Engineer: The target is a cupin domain-containing protein from the DPANN group: MAHVVKKVQDANPMEITCGTLRNLTKAEDCKDMDFAHVTITDSTKKHYHKRLTEVYYVLKGAIDIEIDGKVEHLEKSSMIMIYPNTNHKAWKTSKEDAEILVVCSPPWSEEDEILIE

The starting minibinder is: QELLSSEEMEELYELYIALFRLYKAVKKGNEEFGLTGSEAKEVEREVYRMYRREFYRYRQQLRQRHQ

Predicted structure:
């Protein structure tokens, strides 16, 4: 096969502390990266990743994101690239729930994510 | 890393959701009553770890299923 198409309405929603997460990609789709759709209704927990680089791209609404103590504001069509070992925490700043595309490279794993209270 | 049956997936989903709800209830209770002592926060942290473990199991199952 030469390509794959993913649609957010076909993905299974998972409730998470900051809202709702949907995997767009499966492990067999790409070994180098993964893609998820996240609806942000509440704050994420502060955390960092040991190895992966993470991208947030804002699809709807707006968020603030704290990066090692500094706050950046992102509106629709804005993105942030978050490098390994960088503490971050995000929350919506729009009245409507925010929606973001999350890209991880290499793919996300539990042991790579370190929770900071 | 074995794929779970449909029945096992339903059970895992219900478990992670129950733990998620428990965590939110504990967190809300701690906030509402101003409980910031180490004992109350330790319970909150333990419940979060339980939820996180089952959520990650469920998420990984979904990522490994065939289309």
């Amino acid at each position: 096969m030469a390509h794959v198409v993913k649609k957010v309405q076909d993905a299974n929603p998972m409730e998470i502390t900051c809202g709702t997460l949907r995997n767009l990609t499966k492990a067999e789709d790409c070994k180098d990266m993964d893609f998820a759709h996240v609806t942000i209704t509440d704050s994420t927990k502060k955390h960092y990743h040991k190895r992966l680089t993470e991208v947030y791209y804002v699809l709807k609404g707006a968020i603030d994101i704290e990066i090692d103590g500094k706050v950046e504001h992102l509106e629709k069509s804005s993105m942030i690239m978050i490098y390994p070992n960088t503490n971050h925490k995000a929350w919506k700043t729009s009245k409507e729930d925010a929606e973001i595309l999350v890209v991880c490279s290499p793919p996300w794993s539990e042991e790579d994510e370190i929770l900071i209270e | 890393q074995e794929l779970l049956s449909s029945e096992e997936m339903e059970e895992l989903y219900e478990l992670y959701i129950a733990l998620f709800r428990l965590y939110k209830a504990v967190k809300k209770g701690n906030e509402e009553f101003g409980l910031t002592g180490s004992e109350a926060k330790e319970v909150e942290r333990e419940v979060y770890r339980m939820y996180r473990r089952e959520f990650y199991r469920y998420r990984q199952q979904l990522r490994q299923r065939h289309q």

Analyst: All structures and binding effects discussed here are computed, and none are measured.

Engineer: What does L62W do, in the binder's second helix?

Analyst: It is predicted to stabilize the complex greatly. Leu62 rests against the target's Asn12 and Met14. Tryptophan gives up Asn12 but keeps Met14, reaches Asn23, Thr25 and Lys26, and hydrogen-bonds to Lys26 through its backbone. The broad indole ring probably covers surface that leucine cannot span. This variant becomes the working design.

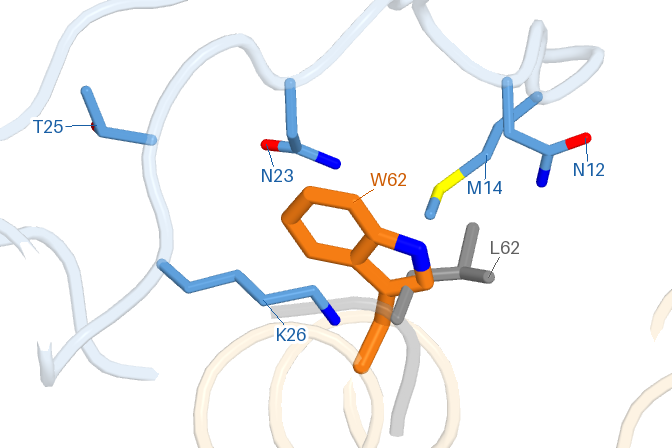
L62W beside the target's Asn12, Met14, Asn23, Thr25 and Lys26, with the old side chain gray, the new one orange and target residues blue. Throughout, dashed lines are the polar contacts of just the one model drawn; the text follows the consensus of the predictions, so the two can differ.

Engineer: What about E54A with H66P?

Analyst: Predicted affinity increases, and both mutations carry forward. Position 54, in the second helix, has no lasting target contact either way. In the tail, proline loses histidine's hydrogen bond to the target's Glu28, but the backbone of binder Gln67 gains one. Proline may restrain the tail and alanine may favor the helix, though their effects can't be separated.

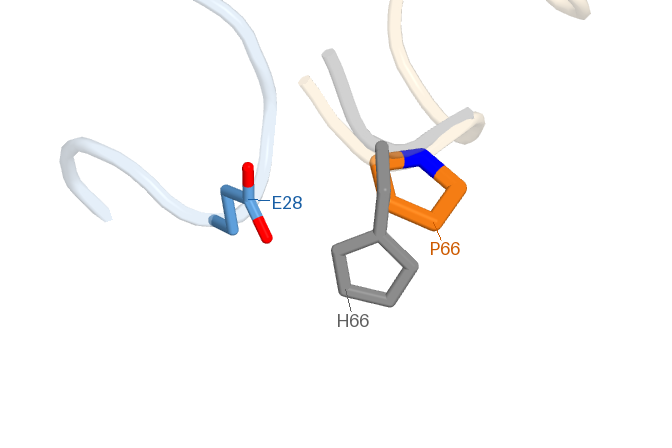
H66P near the target's Glu28.

Engineer: And F20L with L22E, in the first helix?

Analyst: The modelled interaction gets stronger, so both join the working design. Leu20 keeps phenylalanine's contacts with the target's Glu15 and Thr17 but leaves Ile16, while binder Lys24 gains a salt bridge to Glu15. Position 22 stays off the interface. The smaller residue may make room for that bridge, but neither mutation is tested alone.

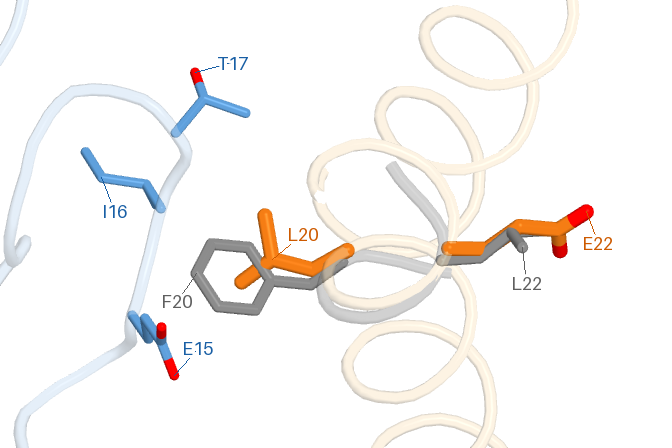
F20L and L22E, shown with the target's Glu15, Ile16 and Thr17.

Engineer: How does R52M with R65F compare?

Analyst: The pair is predicted to destabilize the complex and is dropped. In the second helix, Met52 still touches the target's Leu115 but cannot make arginine's hydrogen bond to the Glu113 backbone. Tail residue 65 keeps its backbone bond to the target's Lys26. The lost bond could matter, as could putting phenylalanine in the tail.

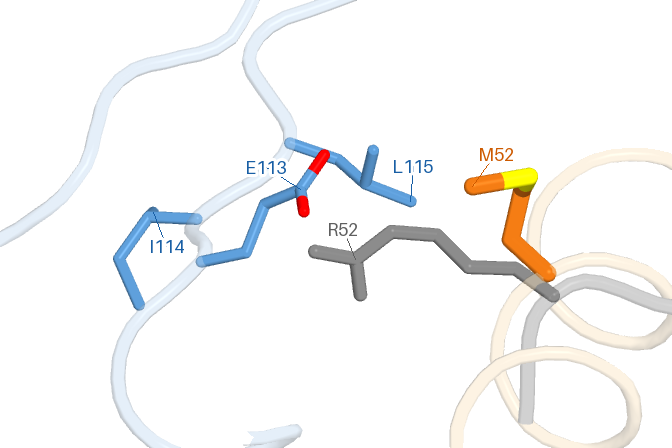
R52M beside the target's Glu113, Ile114 and Leu115.

Engineer: What happens with K27R and Y58G?

Analyst: Predicted affinity decreases sharply, and neither is kept. Arg27, in the first helix, turns a glancing contact with the target's Asp42 into a salt bridge. Gly58, however, loses tyrosine's contact with the target's Met14, and other second-helix contacts disappear too. Glycine is the likelier cause, since it removes a ring and tends to loosen helices.

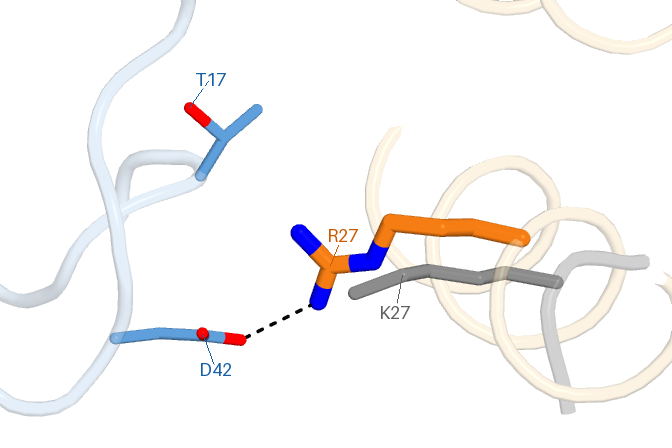
K27R with the target's Thr17 and Asp42.

Engineer: What about Q64M, at the end of the second helix?

Analyst: The modelled interaction is essentially unchanged. Methionine settles against the target's Ala27, which glutamine only grazes, but such a small patch apparently adds little. The working design keeps glutamine.

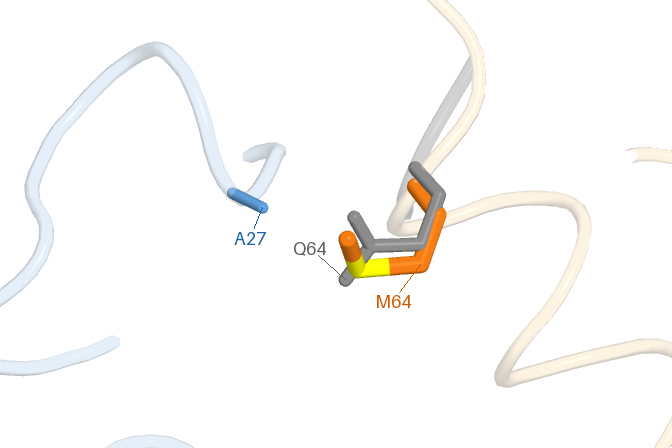
Q64M next to the target's Ala27.

Engineer: And K24G with R63Q?

Analyst: Predicted affinity holds about level, and neither is adopted. Gly24 loses the salt bridge to the target's Glu15. Gln63, late in the second helix, replaces a salt bridge to the target's Asp34 with a hydrogen bond and keeps the backbone bond to Ala27. Neither bridge looks essential, which casts doubt on Lys24 explaining the earlier gain.

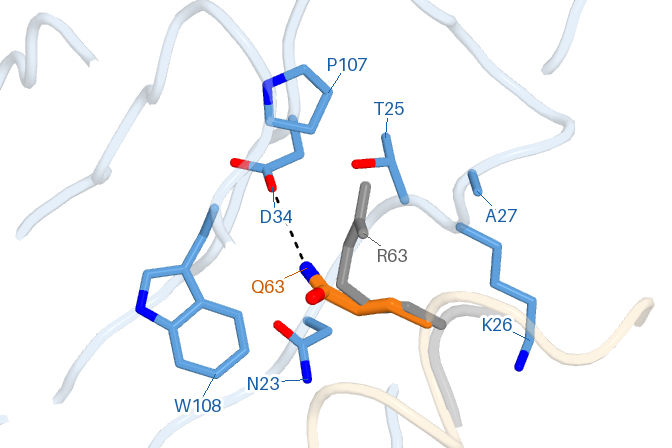
R63Q among target residues including Ala27, Asp34 and Trp108.

Engineer: What do Y23F and R52Q do together?

Analyst: Predicted stability stays about the same, so the working design stands. Without its hydroxyl, Phe23 in the first helix loses the hydrogen bond to the target's Lys45 but still lies against Thr17. Gln52 keeps the target's Leu115 and loses the Glu113 backbone bond. Losing that bond is therefore unlikely to explain the R52M variant by itself.

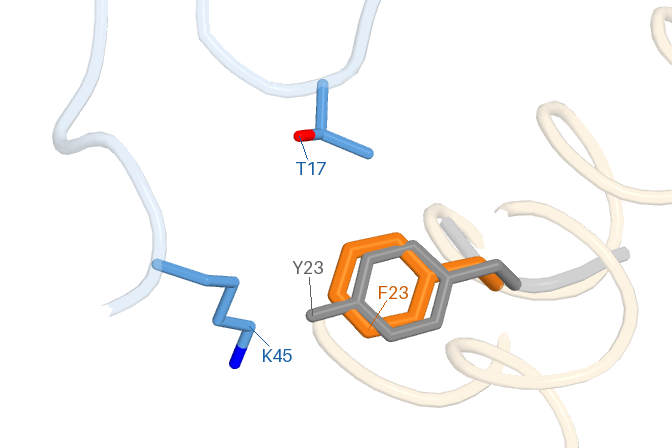
Y23F with the target's Thr17 and Lys45.

Engineer: What about E11A?

Analyst: It makes no appreciable difference to predicted affinity and isn't kept. Neither glutamate nor alanine engages the target from this part of the first helix.

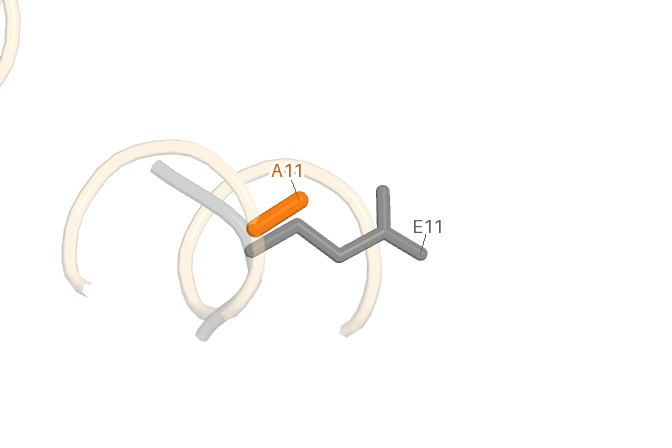
E11A, with no target residue close enough to draw.

Engineer: How about Y58F with R63W?

Analyst: The modelled interaction is about as strong as before, and neither carries forward. Phe58 preserves the contact with the target's Met14, suggesting that the hydroxyl is dispensable. Trp63 trades the target's Asp34 for Lys26, Pro107 and a hydrogen bond to the Thr25 backbone, while binder Arg59 loses its bond to Asn23. The backbone bond from position 63 to Ala27 persists, which may explain why such different side chains fit there.

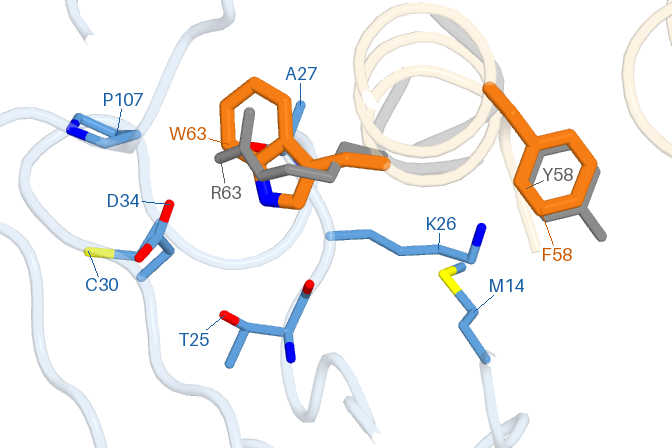
R63W and Y58F with target residues including Met14, Thr25, Lys26, Ala27, Asp34 and Pro107.

Engineer: And E7A?

Analyst: Predicted affinity hardly moves, so glutamate stays. This position, early in the first helix, is away from the target with either side chain.

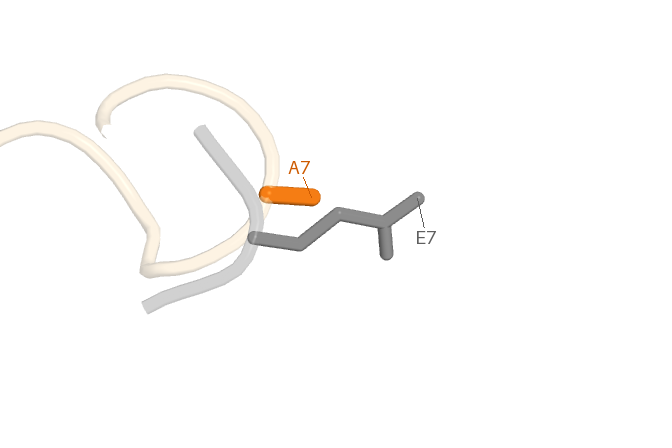
E7A, with no target residue near enough to show.

Engineer: What comes of L20F with R52K?

Analyst: The modelled interaction gets weaker, and both are dropped. Phe20 regains the target's Ile16, but binder Lys24 loses its bridge to Glu15 and binder Tyr23 its bond to Lys45. Lys52 keeps the positive charge and the target's Leu115 contact, without the Glu113 backbone bond. Since glutamine is tolerated at 52, the bulkier ring at 20 is a plausible but unconfirmed cause.

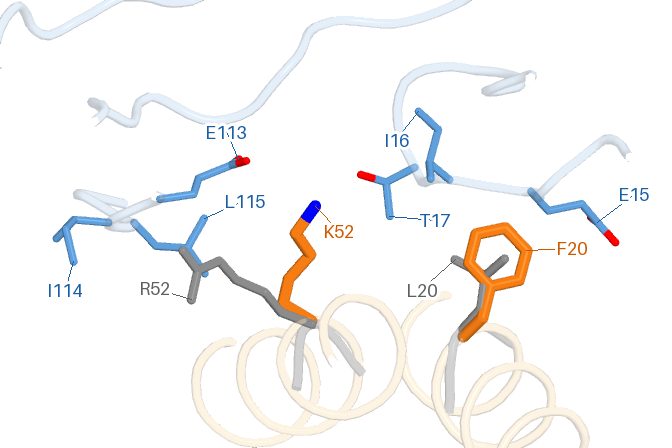
L20F and R52K with the target's Glu15 to Thr17 and Glu113 to Leu115.

Engineer: What does R65E do in the tail?

Analyst: The complex is predicted to be about equally stable, and arginine stays. The hydrogen bond to the target's Lys26 comes from the binder's backbone, so it survives the charge reversal.

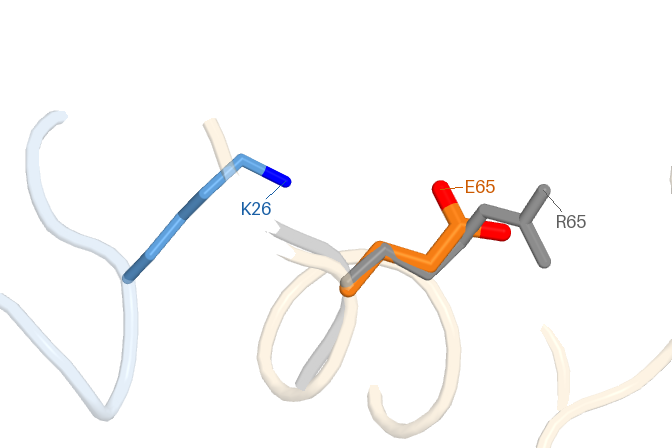
R65E beside the target's Lys26.

Engineer: And L20V with R52D?

Analyst: Together they are predicted to destabilize the complex substantially, and neither is kept. Val20 touches the target's Glu15 and Ile16 but leaves Thr17, and binder Tyr16 loses its bond to the Glu15 backbone. Asp52 loses both Glu113 and Leu115 on the target. Aspartate is short and may be repelled by this acidic stretch, while valine suits helices less well than leucine, so either could contribute.

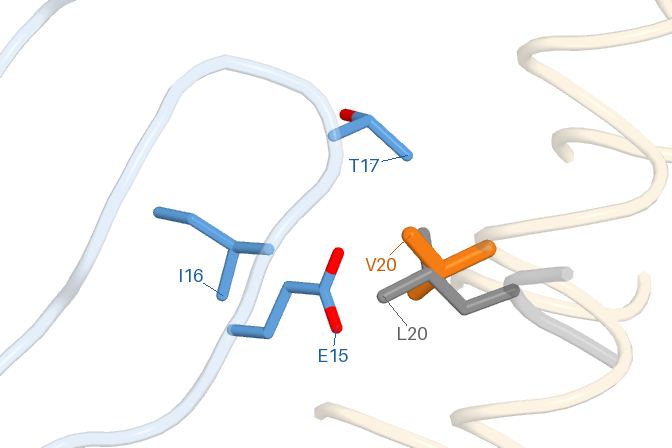
L20V with the target's Glu15, Ile16 and Thr17.

Engineer: What about Y48T, in the second helix?

Analyst: Predicted affinity decreases steeply, so tyrosine stays. Tyr48 spans the target's Thr17, Lys45 and Leu115, whereas threonine touches only Lys45. It seems too short to bridge these separate stretches of the target chain.

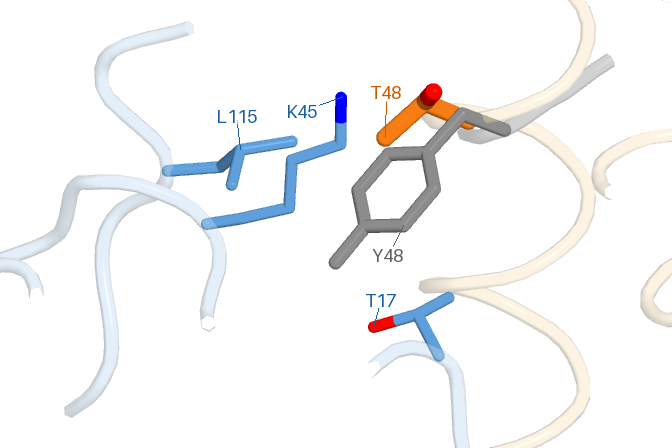
Y48T among the target's Thr17, Lys45 and Leu115.

Engineer: How does G37S with P66H fare?

Analyst: The modelled interaction gets weaker, and the pair is dropped. His66 restores its hydrogen bond to the target's Glu28, while position 37, in the loop between the binder's helices, stays clear of the target. The contacts don't explain the decline. It fits a benefit from proline, but the loop might also need glycine's flexibility.

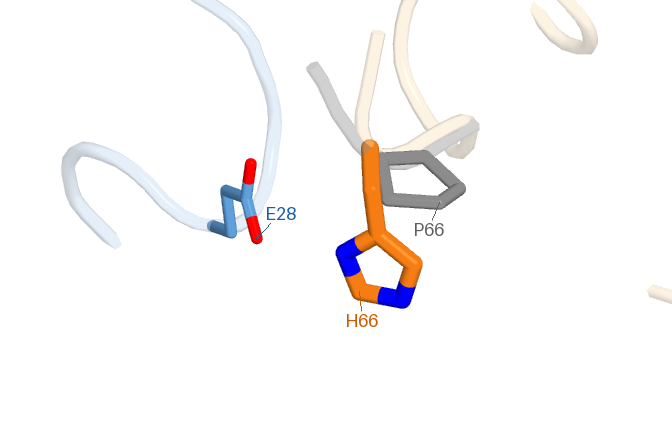
P66H near the target's Glu28.

Engineer: What about R45G with Y48M?

Analyst: Predicted affinity is roughly unchanged, and the working design stays as it is. Gly45, in the second helix, gives up only a faint contact with the target's Glu117. Met48 reaches the target's Thr17, Lys45 and Leu115, as tyrosine does. Set against threonine, this suggests that position 48 needs length and nonpolar surface more than an aromatic ring.

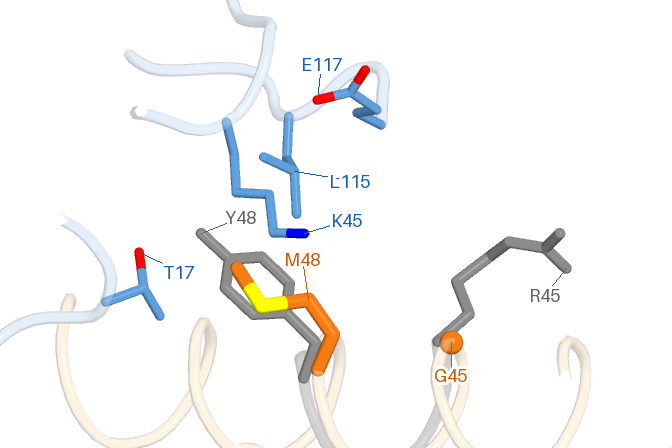
Y48M and R45G with the target's Thr17, Lys45, Leu115 and Glu117.

Engineer: And R49G, in the same helix?

Analyst: The modelled interaction barely changes, and the mutation isn't adopted. Arg49 only brushes the target's Leu115, so glycine removes little. Evidently this helix can tolerate glycine at some peripheral positions.

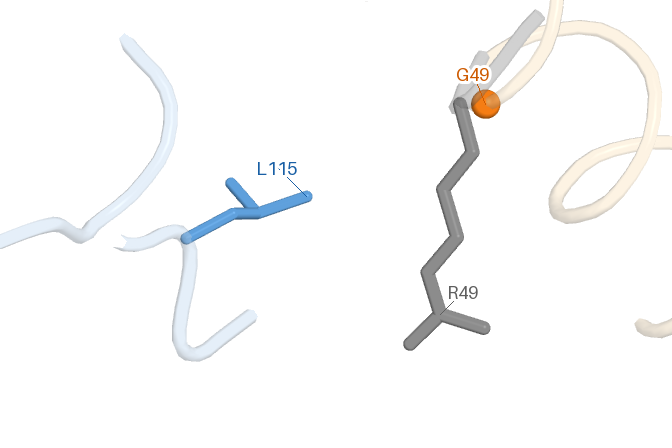
R49G near the target's Leu115.

Engineer: What does F55P do?

Analyst: It is predicted to destabilize the complex severely and is discarded. Phe55 sits against the target's Met14, Ile16 and Leu21, a hydrophobic patch. The proline variant can't be placed reliably on the target, so its contacts are unknown. Proline probably both uncovers that patch and disrupts the second helix.

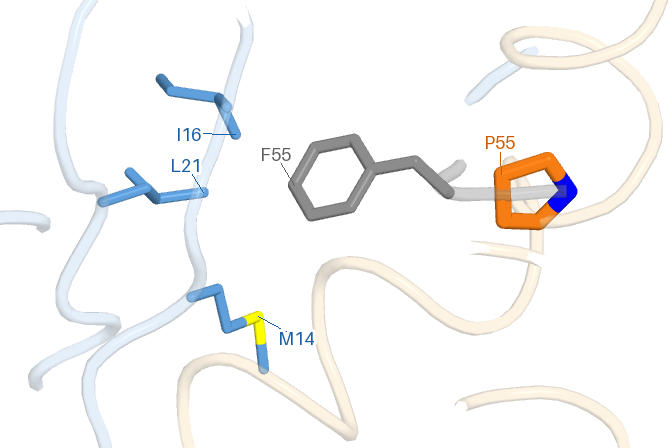
F55P laid onto the working design's pose, with the target's Met14, Ile16 and Leu21.

Engineer: Which design is best overall?

Analyst: The one carrying F20L, L22E, E54A, L62W and H66P. Its predicted affinity is far higher than the starting design's, and its interface is modelled with confidence. Its sequence is: QELLSSEEMEELYELYIALLREYKAVKKGNEEFGLTGSEAKEVEREVYRMYRRAFYRYRQQWRQRPQ

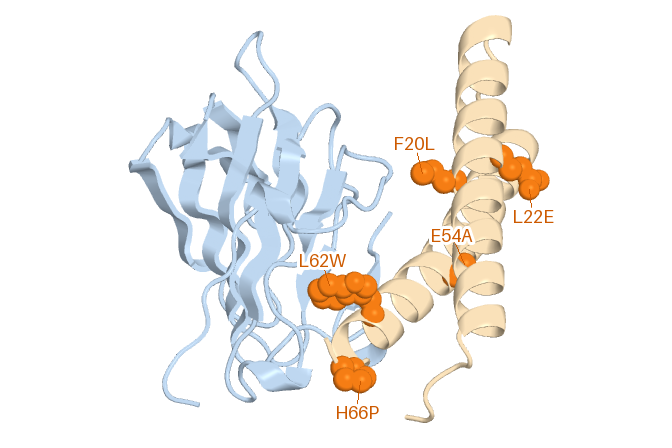
The final complex, with the target pale blue, the binder pale orange and side chains that differ from the start as orange spheres.

Engineer: What does this target want from a binder?

Analyst: The predictions favor large, mostly nonpolar side chains along an intact second helix. That means tryptophan at 62 across the target's Met14, Asn23 and Lys26, phenylalanine at 55 on the hydrophobic patch, and a long residue such as tyrosine or methionine at 48. Paired mutations suggest, less firmly, an aromatic ring at 58, leucine at 20, proline at 66, and arginine or glutamine at 52 reaching the target's Leu115.

Binder Tyr51, Tyr56 and Arg59 also line the interface, though they are never varied. Positions 63 and 65 bond through their backbones and accept varied side chains, and individual salt bridges seem to matter little. The predictions argue against a short residue at 48 and proline at 55, and probably against glycine at 58 and aspartate at 52.